Side-chain swaps in an antibody against a Holliday junction resolvase

The target is a Holliday junction resolvase from Bacillota, a type of enzyme that cuts four-way DNA junctions.

Target sequence: MTNSINIVINGEPVPQPRPRFARRGKHVTAYDPINSKGYKVLVRVSVRNQYHDEPLTGPLHVELDVYRPIQKSLSKKERAKRLSGAHRPVVKGDIDNYFKAVTDACTGLLWVDDAQIVSTRSNKYYSDKPRVELSVTEIKEITR

Starting antibody Fv: VH: QVQLQESGPGLVKPSETLSLTCTVSGFSDSGSHWHWVRQAPGKGLEWLGVIIAGGIPLYNTPFTSRLTISVDTSKNQFSLKLSSVTAADTAVYYCAREDHWAFDHWGQGTLVTVSS VL: EIVLTQSPDFQSVTPKEKVTITCRASQSVGSRLHWYQQKPDQSPKLLIKHASTLQSGIPSRFSGSGSGTDFTLTINSLEAEDAATYYCQQNNLSNSTFGQGTKLEIK

The two are predicted to dock like this:
């Protein structure tokens, strides 16, 4: 049995924004913006369609590859550099915020608690097929 | 840029432990993972395992009971120990750097022969 | 375990012809399929990463395509120096596997 799970979330990636706050009488309520809520639904649907077992309970290594869309108005030279990965996105959200958005949505589906994530590797790229590729690897206890 | 070099004994007796070291030189970023691969004479490539950030090893299933991979960051080295070897463990052993899932740099390989 | 099956195992090819090597995965690997060239007594050399991305320094006559389970390495206008064994590989860290190899010889 493989120890690694691979999930593809098609569609333009949306990074986790700062929480917004709304006042309800004497209370302050934190909430996500509407586009972030929609993206997290997409992530959950994608995970449910591709992973059908119980949530993982042990320590995890998580890899995240973010593929942002390429503008159509670019020169052929610049477009080729973006497709090859020679030029990578340096704007439009921090990699940490993409990681947060995706992993928050996965809690309860792929794993029980994001505290299980003990190691990560994350990258941003451009692609003609905007998406997130998520890889989850169980870390076995080191025994003799 | 990045260079890898395997070192260690070329001859190991059956039932003993095969021990190899990979020395990494040149520029390398923190996003790399470090793998061991072997190739028995005339055969294909067989992945043994990896060491990822924080020194966490992951092993190919058939080797989990015999294989130890470790790192010494102060020396830019990572190591392989394979216990209880037999003639079936005779192979060229390679270390390799992984960047974004692909092995883009390989050592030159070192032949280890398991023989009495 | 993900098994990669290459085809053909061996091919003898005339220079300047187009060569196609296929790799089929036993389950989907998305685009995480890589191609290596290995000449006799040498280390493997990365040619194509992520199914279709040409590695820096590799001649443009090499190309790759495919996704999911079916992948192809293409050599347009084969040169004598391309005689080698070619391997496909998938890697998800805990389960990295190579195809059995395809040996190309020049007639």
């Amino acid at each position: 049995m493989t120890n690694s799970i691979n999930i593809v979330i098609n569609g333009e990636p949306v990074p986790q924004p700062r929480p917004r706050f709304a006042r309800r009488g004497k209370h302050v309520t934190a909430y996500d913006p509407i586009n972030s809520k929609g993206y997290k639904v997409l992530v959950r649907v994608s995970v449910r369609n591709q992973y059908h077992d119980e949530p993982l309970t042990g320590p995890l290594h998580v890899e995240l590859d973010v593929y942002r869309p390429i503008q159509k108005s670019l020169s052929k030279k610049e477009r080729a550099k973006r497709l090859s990965g020679a030029h990578r996105p340096v704007v439009k959200g921090d990699i940490d915020n993409y990681f947060k958005a995706v992993t928050d949505a996965c809690t309860g589906l792929l794993w029980v608690d994001d505290a299980q994530i003990v190691s990560t590797r994350s990258n941003k790229y451009y692609s003609d097929k905007p998406r997130v590729e998520l890889s989850v690897t169980e870390i076995k206890e080191i025994t003799r | 840029q990045v260079q890898l070099q395997e070192s260690g004994p070329g001859l190991v007796k059956p039932s003993e432990t095969l021990s190899l070291t990979c020395t990494v030189s040149g520029f390398s970023d923190s996003g790399s993972h470090w793998h061991w691969v072997r190739q028995a004479p005339g055969k294909g490539l067989e992945w043994l395992g990896v060491i990822i950030a924080g020194g966490i090893p992951l092993y190919n299933t058939p080797f989990t009971s015999r294989l130890t991979i470790s790192v010494d960051t102060s020396k830019n080295q990572f190591s392989l120990k394979l216990s209880s070897v037999t003639a079936a463990d005779t192979a060229v052993y390679y270390c390799a750097r992984e960047d974004h899932w692909a092995f883009d740099h390989w050592g030159q390989g070192t032949l280890v022969t398991v023989s009495s | 375990e993900i098994v990669l099956t290459q085809s053909p195992d061996f091919q003898s090819v005339t220079p300047k012809e187009k060569v196609t090597i296929t790799c089929r995965a036993s389950q989907s690997v998305g685009s995480r399929l890589h191609w290596y060239q290995q000449k006799p007594d040498q280390s493997p050399k990365l040619l194509i990463k992520h199914a279709s991305t040409l590695q820096s320094g590799i001649p443009s006559r090499f190309s790759g395509s495919g996704s999911g389970t079916d992948f192809t390495l293409t050599i347009n206008s084969l040169e004598a120096e391309d005689a080698a064994t070619y391997y496909c590989q998938q890697n998800n860290l805990s389960n990295s596997t190579f195809g059995q190899g395809t040996k190309l010889e020049i007639k």

The site lies mostly on the target's strands, mixing acidic E63, D65 and E133 with basic R121 and the rings of H61 and Y125, and extends to loop residues such as S4. Antibody residues are labelled VH or VL, and each chain is numbered sequentially. None of these antibodies has been made or assayed, so all structures and binding effects are predictions. The starting design is the first running best.

VH I52L moves the branch point of a CDR-H2 side chain that rests against target H61. Is predicted binding preserved in this candidate?

Result: No, it is greatly reduced, and the swap is dropped. The candidate has no reliable modelled placement on the target, and the contacts do not explain why so mild a change costs so much here.

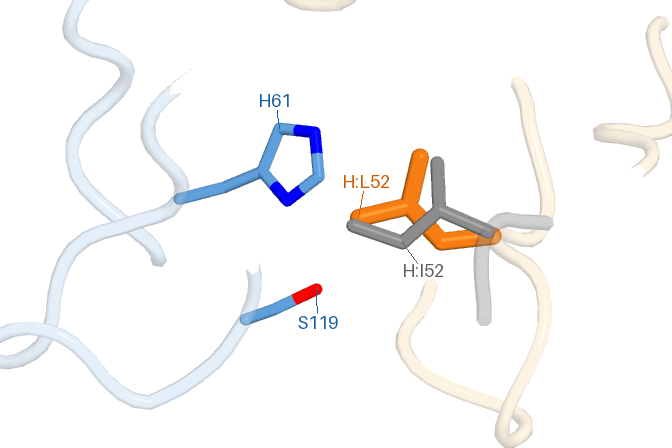
VH I52L is shown near target H61 and S119, with the old side chain gray, the new one orange and target residues blue. Each close-up shows one of several predicted models, with close polar atoms joined by dashes; some don't hold up in repeat predictions, and the text doesn't count them.

VH G31L enlarges a CDR-H1 glycine whose backbone hydrogen-bonds to target R121, while VL S31K replaces a CDR-L1 serine that grazes target R131 and E133. Is predicted binding better, worse or the same, compared with the running best?

Result: Far worse, and neither swap is kept. A greasy leucine may suit this polar patch poorly, or the lysine may repel target R131, but their effects cannot be separated.

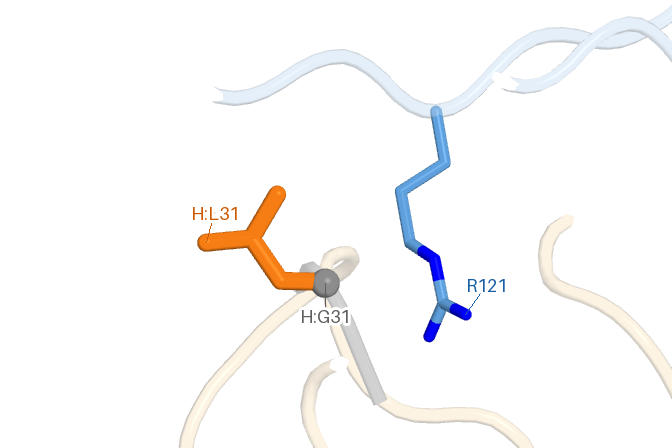
VH G31L is overlaid on the earlier design's pose beside target R121.

VH H100V removes a CDR-H3 histidine that lies against target D65 and Y125 and hydrogen-bonds to both. VL L93F enlarges a CDR-L3 leucine that brushes target H61 and E63. Is this candidate expected to be a worse binder than the running best?

Result: Yes, it is predicted to bind far worse. Valine cannot supply histidine's hydrogen bonds, and phenylalanine may crowd the interface, so either could be responsible.

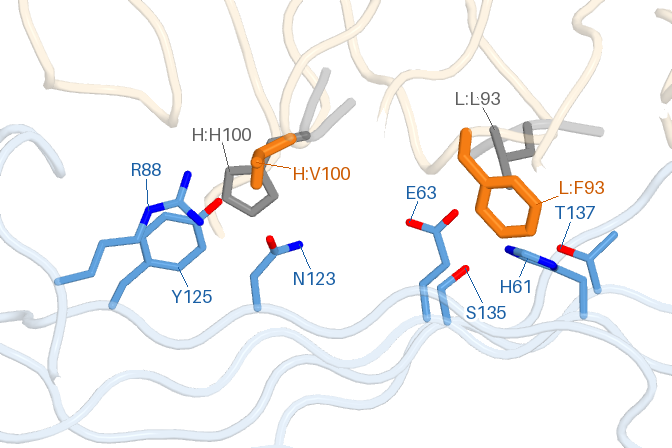
VH H100V and VL L93F appear with target residues including H61, E63 and Y125.

VL S94L replaces a CDR-L3 serine that hydrogen-bonds to both the backbone and side chain of target S4. Does it weaken the modelled interaction?

Result: Yes, severely, and the serine stays. Leucine has no hydroxyl, so it probably forfeits those bonds while adding bulk.

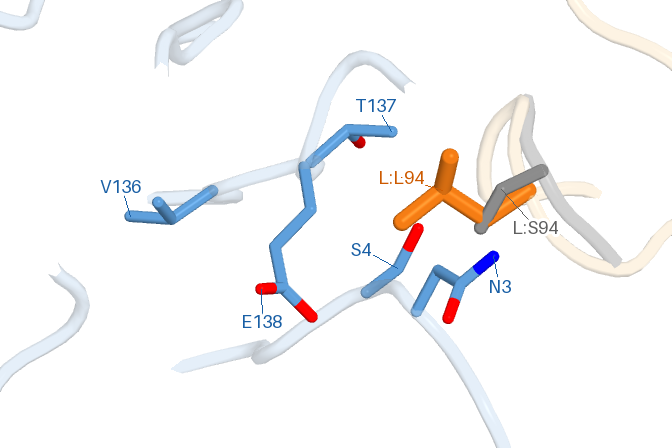
VL S94L is superimposed on the earlier pose near target N3, S4 and T137.

VL S94R exchanges that same partner of target S4 for a long, positively charged arginine. Is computed binding preserved?

Result: No, it is reduced, though less drastically than with leucine. Arginine can donate hydrogen bonds, but likely reaches too far to reproduce those of serine.

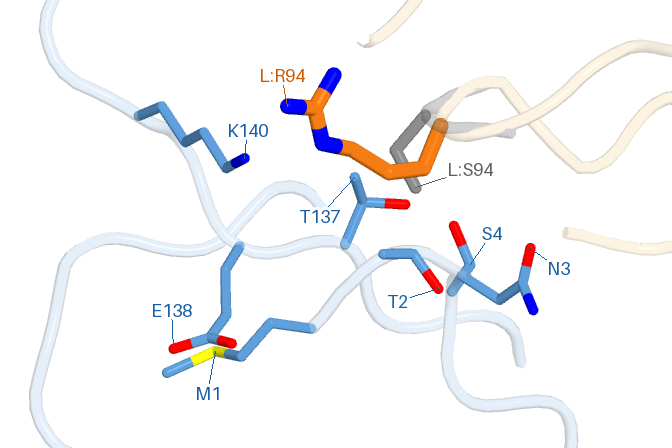
VL S94R is shown with target residues including S4, E138 and K140.

VL S94D puts a short, negatively charged side chain where serine bonds to target S4. Is predicted binding better than, worse than or the same as that of the running best?

Result: Far worse. Since a hydrophobic residue and both charges all lose ground, serine's small size and hydroxyl seem to be what matter.

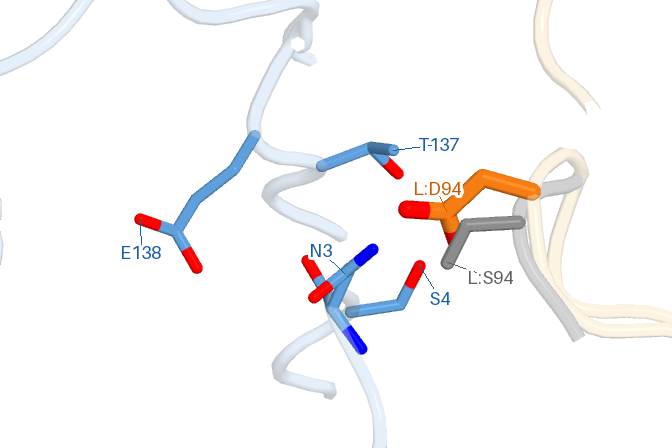
VL S94D is laid over the earlier pose beside target N3, S4, T137 and E138.

VH H33Q replaces a CDR-H1 ring that leans on target R121. VH W101N removes a CDR-H3 tryptophan that covers target E63 and S135 and hydrogen-bonds to target D65. Is the antibody expected to be a worse binder after these swaps?

Result: Yes, much worse, so the starting design remains the running best. The amides probably cannot replace the broad surfaces of the rings, though neither swap can be blamed individually.

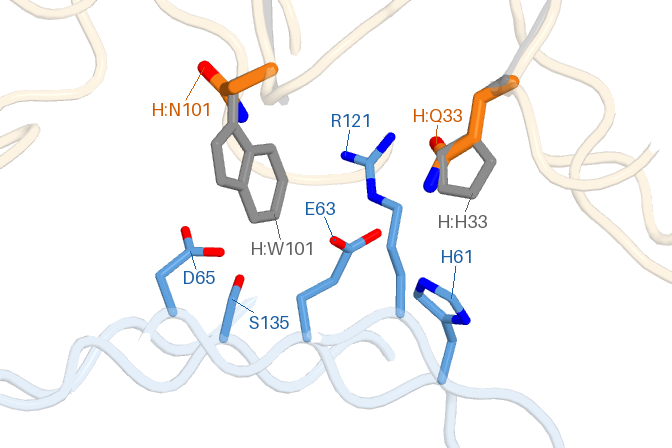
VH W101N and VH H33Q are overlaid on the earlier pose near target E63, D65, R121 and S135.

VH G54S adds a small polar side chain to a CDR-H2 glycine that has no lasting contact with the target. Does it weaken the predicted interaction?

Result: No, the modelled interaction tightens greatly, and this candidate becomes the running best. The new serine hydrogen-bonds to target S119, which likely anchors the loop with little added bulk.

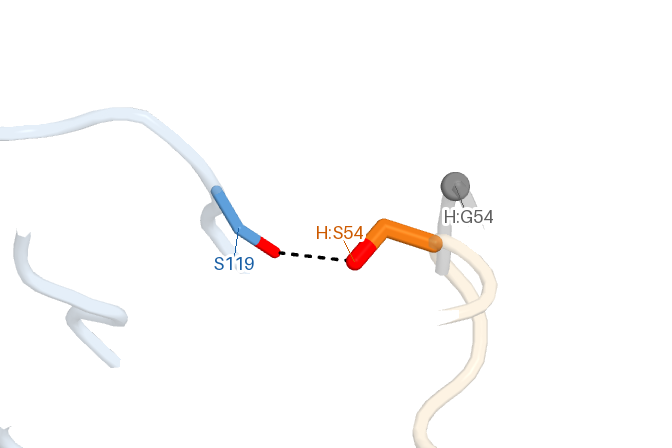
VH G54S is shown beside target S119.

VH G31N places an amide side chain on the glycine whose backbone bonds to target R121. Is predicted binding preserved?

Result: Yes, it is essentially unchanged, and the running best keeps its glycine. Asparagine lies against target R121 and hydrogen-bonds to target N123, but the backbone bond is gone, so gain and loss may cancel.

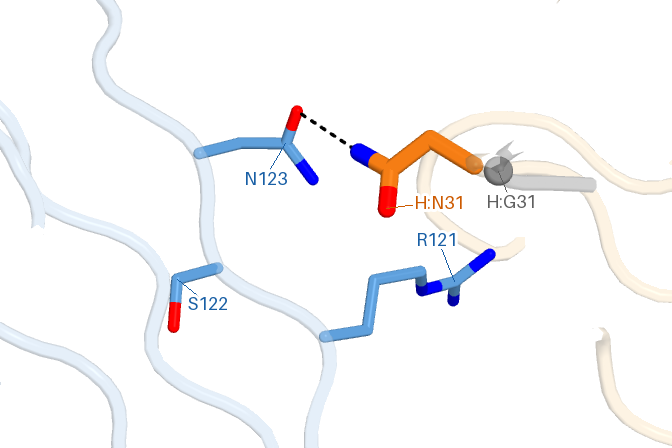
VH G31N appears with target R121, S122 and N123.

VH H100F replaces a histidine that, in the running best, hydrogen-bonds to target Y67 and nestles against target Y67 and Y125. Is computed binding better, worse or the same?

Result: Far worse, and the histidine stays. Phenylalanine keeps a ring but lacks its nitrogens, suggesting that this position needs hydrogen bonding as well as a flat surface.

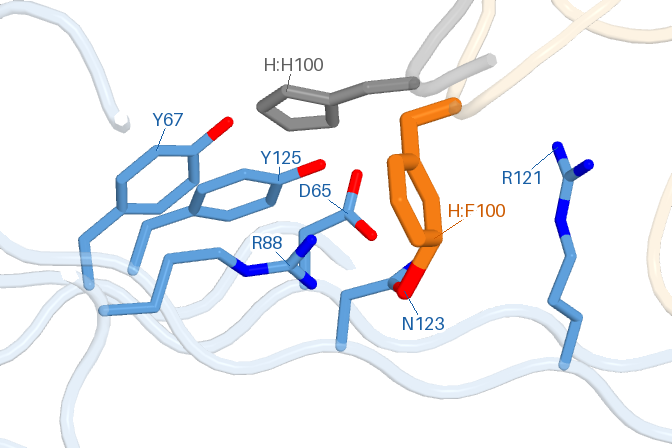
VH H100F is shown among target residues including D65, Y67 and Y125.

VL L93S shrinks a leucine in light contact with target H61, E63 and T137. VL S94T adds a methyl group to the serine that bonds to target S4 and now also touches target T2. Is this candidate predicted to bind worse than the running best?

Result: Yes, far worse, and both swaps are dropped. Threonine retains a hydroxyl, but its branch may disturb the bonding geometry, or the loss of leucine may unsettle the loop.

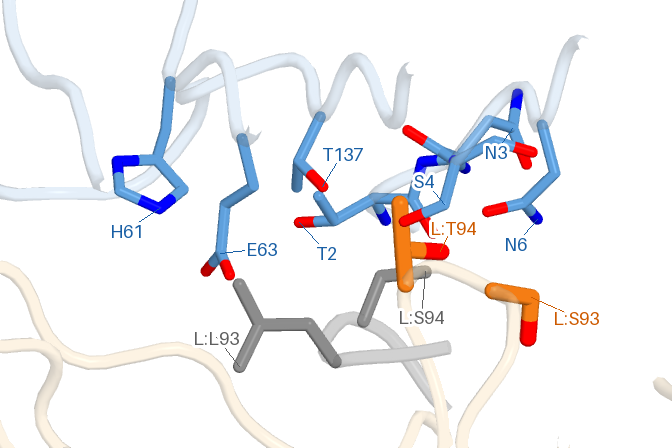
VL S94T and VL L93S are superimposed on the earlier pose near target T2, S4, H61 and E63.

VH S54N trades the serine that hydrogen-bonds to target S119 for a larger amide. Does it weaken the modelled interaction?

Result: Yes, sharply, so the serine is retained. Glycine apparently offers too little to engage target S119, while asparagine may be too large or the wrong shape.

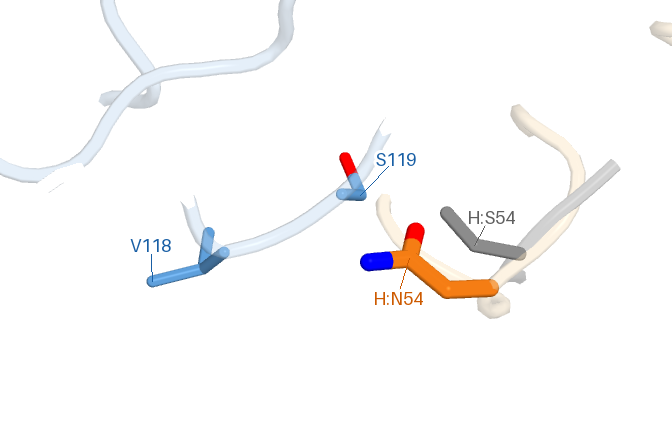
VH S54N is shown with target V118 and S119.

VH G31N and VH I52L together change the glycine bonded through its backbone to target R121 and the isoleucine resting on target H61. Is predicted binding preserved?

Result: Preserved and improved, making this the running best. VH N31 again meets target R121 and bonds to target N123, VH L52 keeps the contact with target H61, and VL L93 now settles against target E63. VH G31N alone is neutral, and VH I52L does badly in the starting design, so leucine's value seems to depend on VH N31, VH S54 or both, perhaps through a small shift in how the antibody sits.

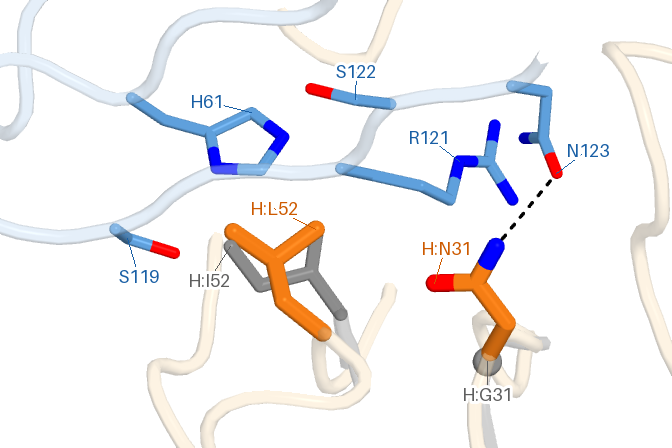
VH G31N and VH I52L appear with target H61, S119, R121, S122 and N123.

VH E98Q neutralizes a CDR-H3 glutamate that forms a salt bridge with target R121. VL S94N replaces the serine that bonds to target S4 and now lies against target N3. Do these swaps weaken the computed interaction?

Result: Yes, greatly, and neither is kept. Losing the charge pair and enlarging the serine are both plausible causes.

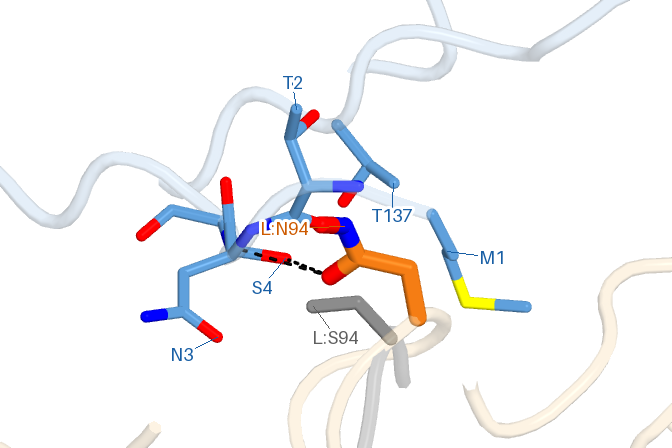
VL S94N is shown near target residues including N3, S4 and T137.

The best design overall carries VH G31N, I52L and G54S, and is predicted to bind far better than the start.

Final sequence: VH: QVQLQESGPGLVKPSETLSLTCTVSGFSDSNSHWHWVRQAPGKGLEWLGVILASGIPLYNTPFTSRLTISVDTSKNQFSLKLSSVTAADTAVYYCAREDHWAFDHWGQGTLVTVSS VL: EIVLTQSPDFQSVTPKEKVTITCRASQSVGSRLHWYQQKPDQSPKLLIKHASTLQSGIPSRFSGSGSGTDFTLTINSLEAEDAATYYCQQNNLSNSTFGQGTKLEIK

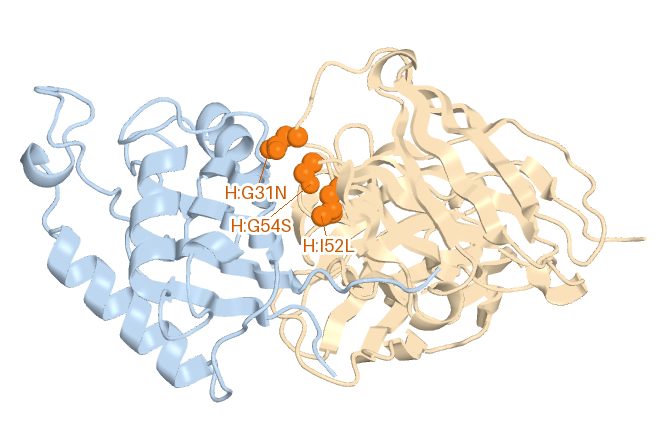
The whole final complex shows the target in pale blue and the antibody in pale orange, with side chains that differ from the start as orange spheres.

The predictions favor a binder that matches this polar surface in both charge and size. Target R121 is met by acidic VH E98 and the ring of VH H33, while target D65 and E133 pair with basic VL R32. Rings that can hydrogen-bond suit CDR-H3, with VH H100 against the target's tyrosines and VH W101 across target E63, D65 and S135. Small hydroxyl side chains are favored at VH 54, facing target S119, and at VL 94, facing target S4. With VH S54 present, an amide at VH 31 and leucine at VH 52 are favored as a pair.

The predictions argue against enlarging either serine or making VH 100 nonpolar. Less directly, since the evidence comes from paired swaps, they also discourage removing the charge at VH 98, the rings at VH 33 and 101, or the leucine at VL 93.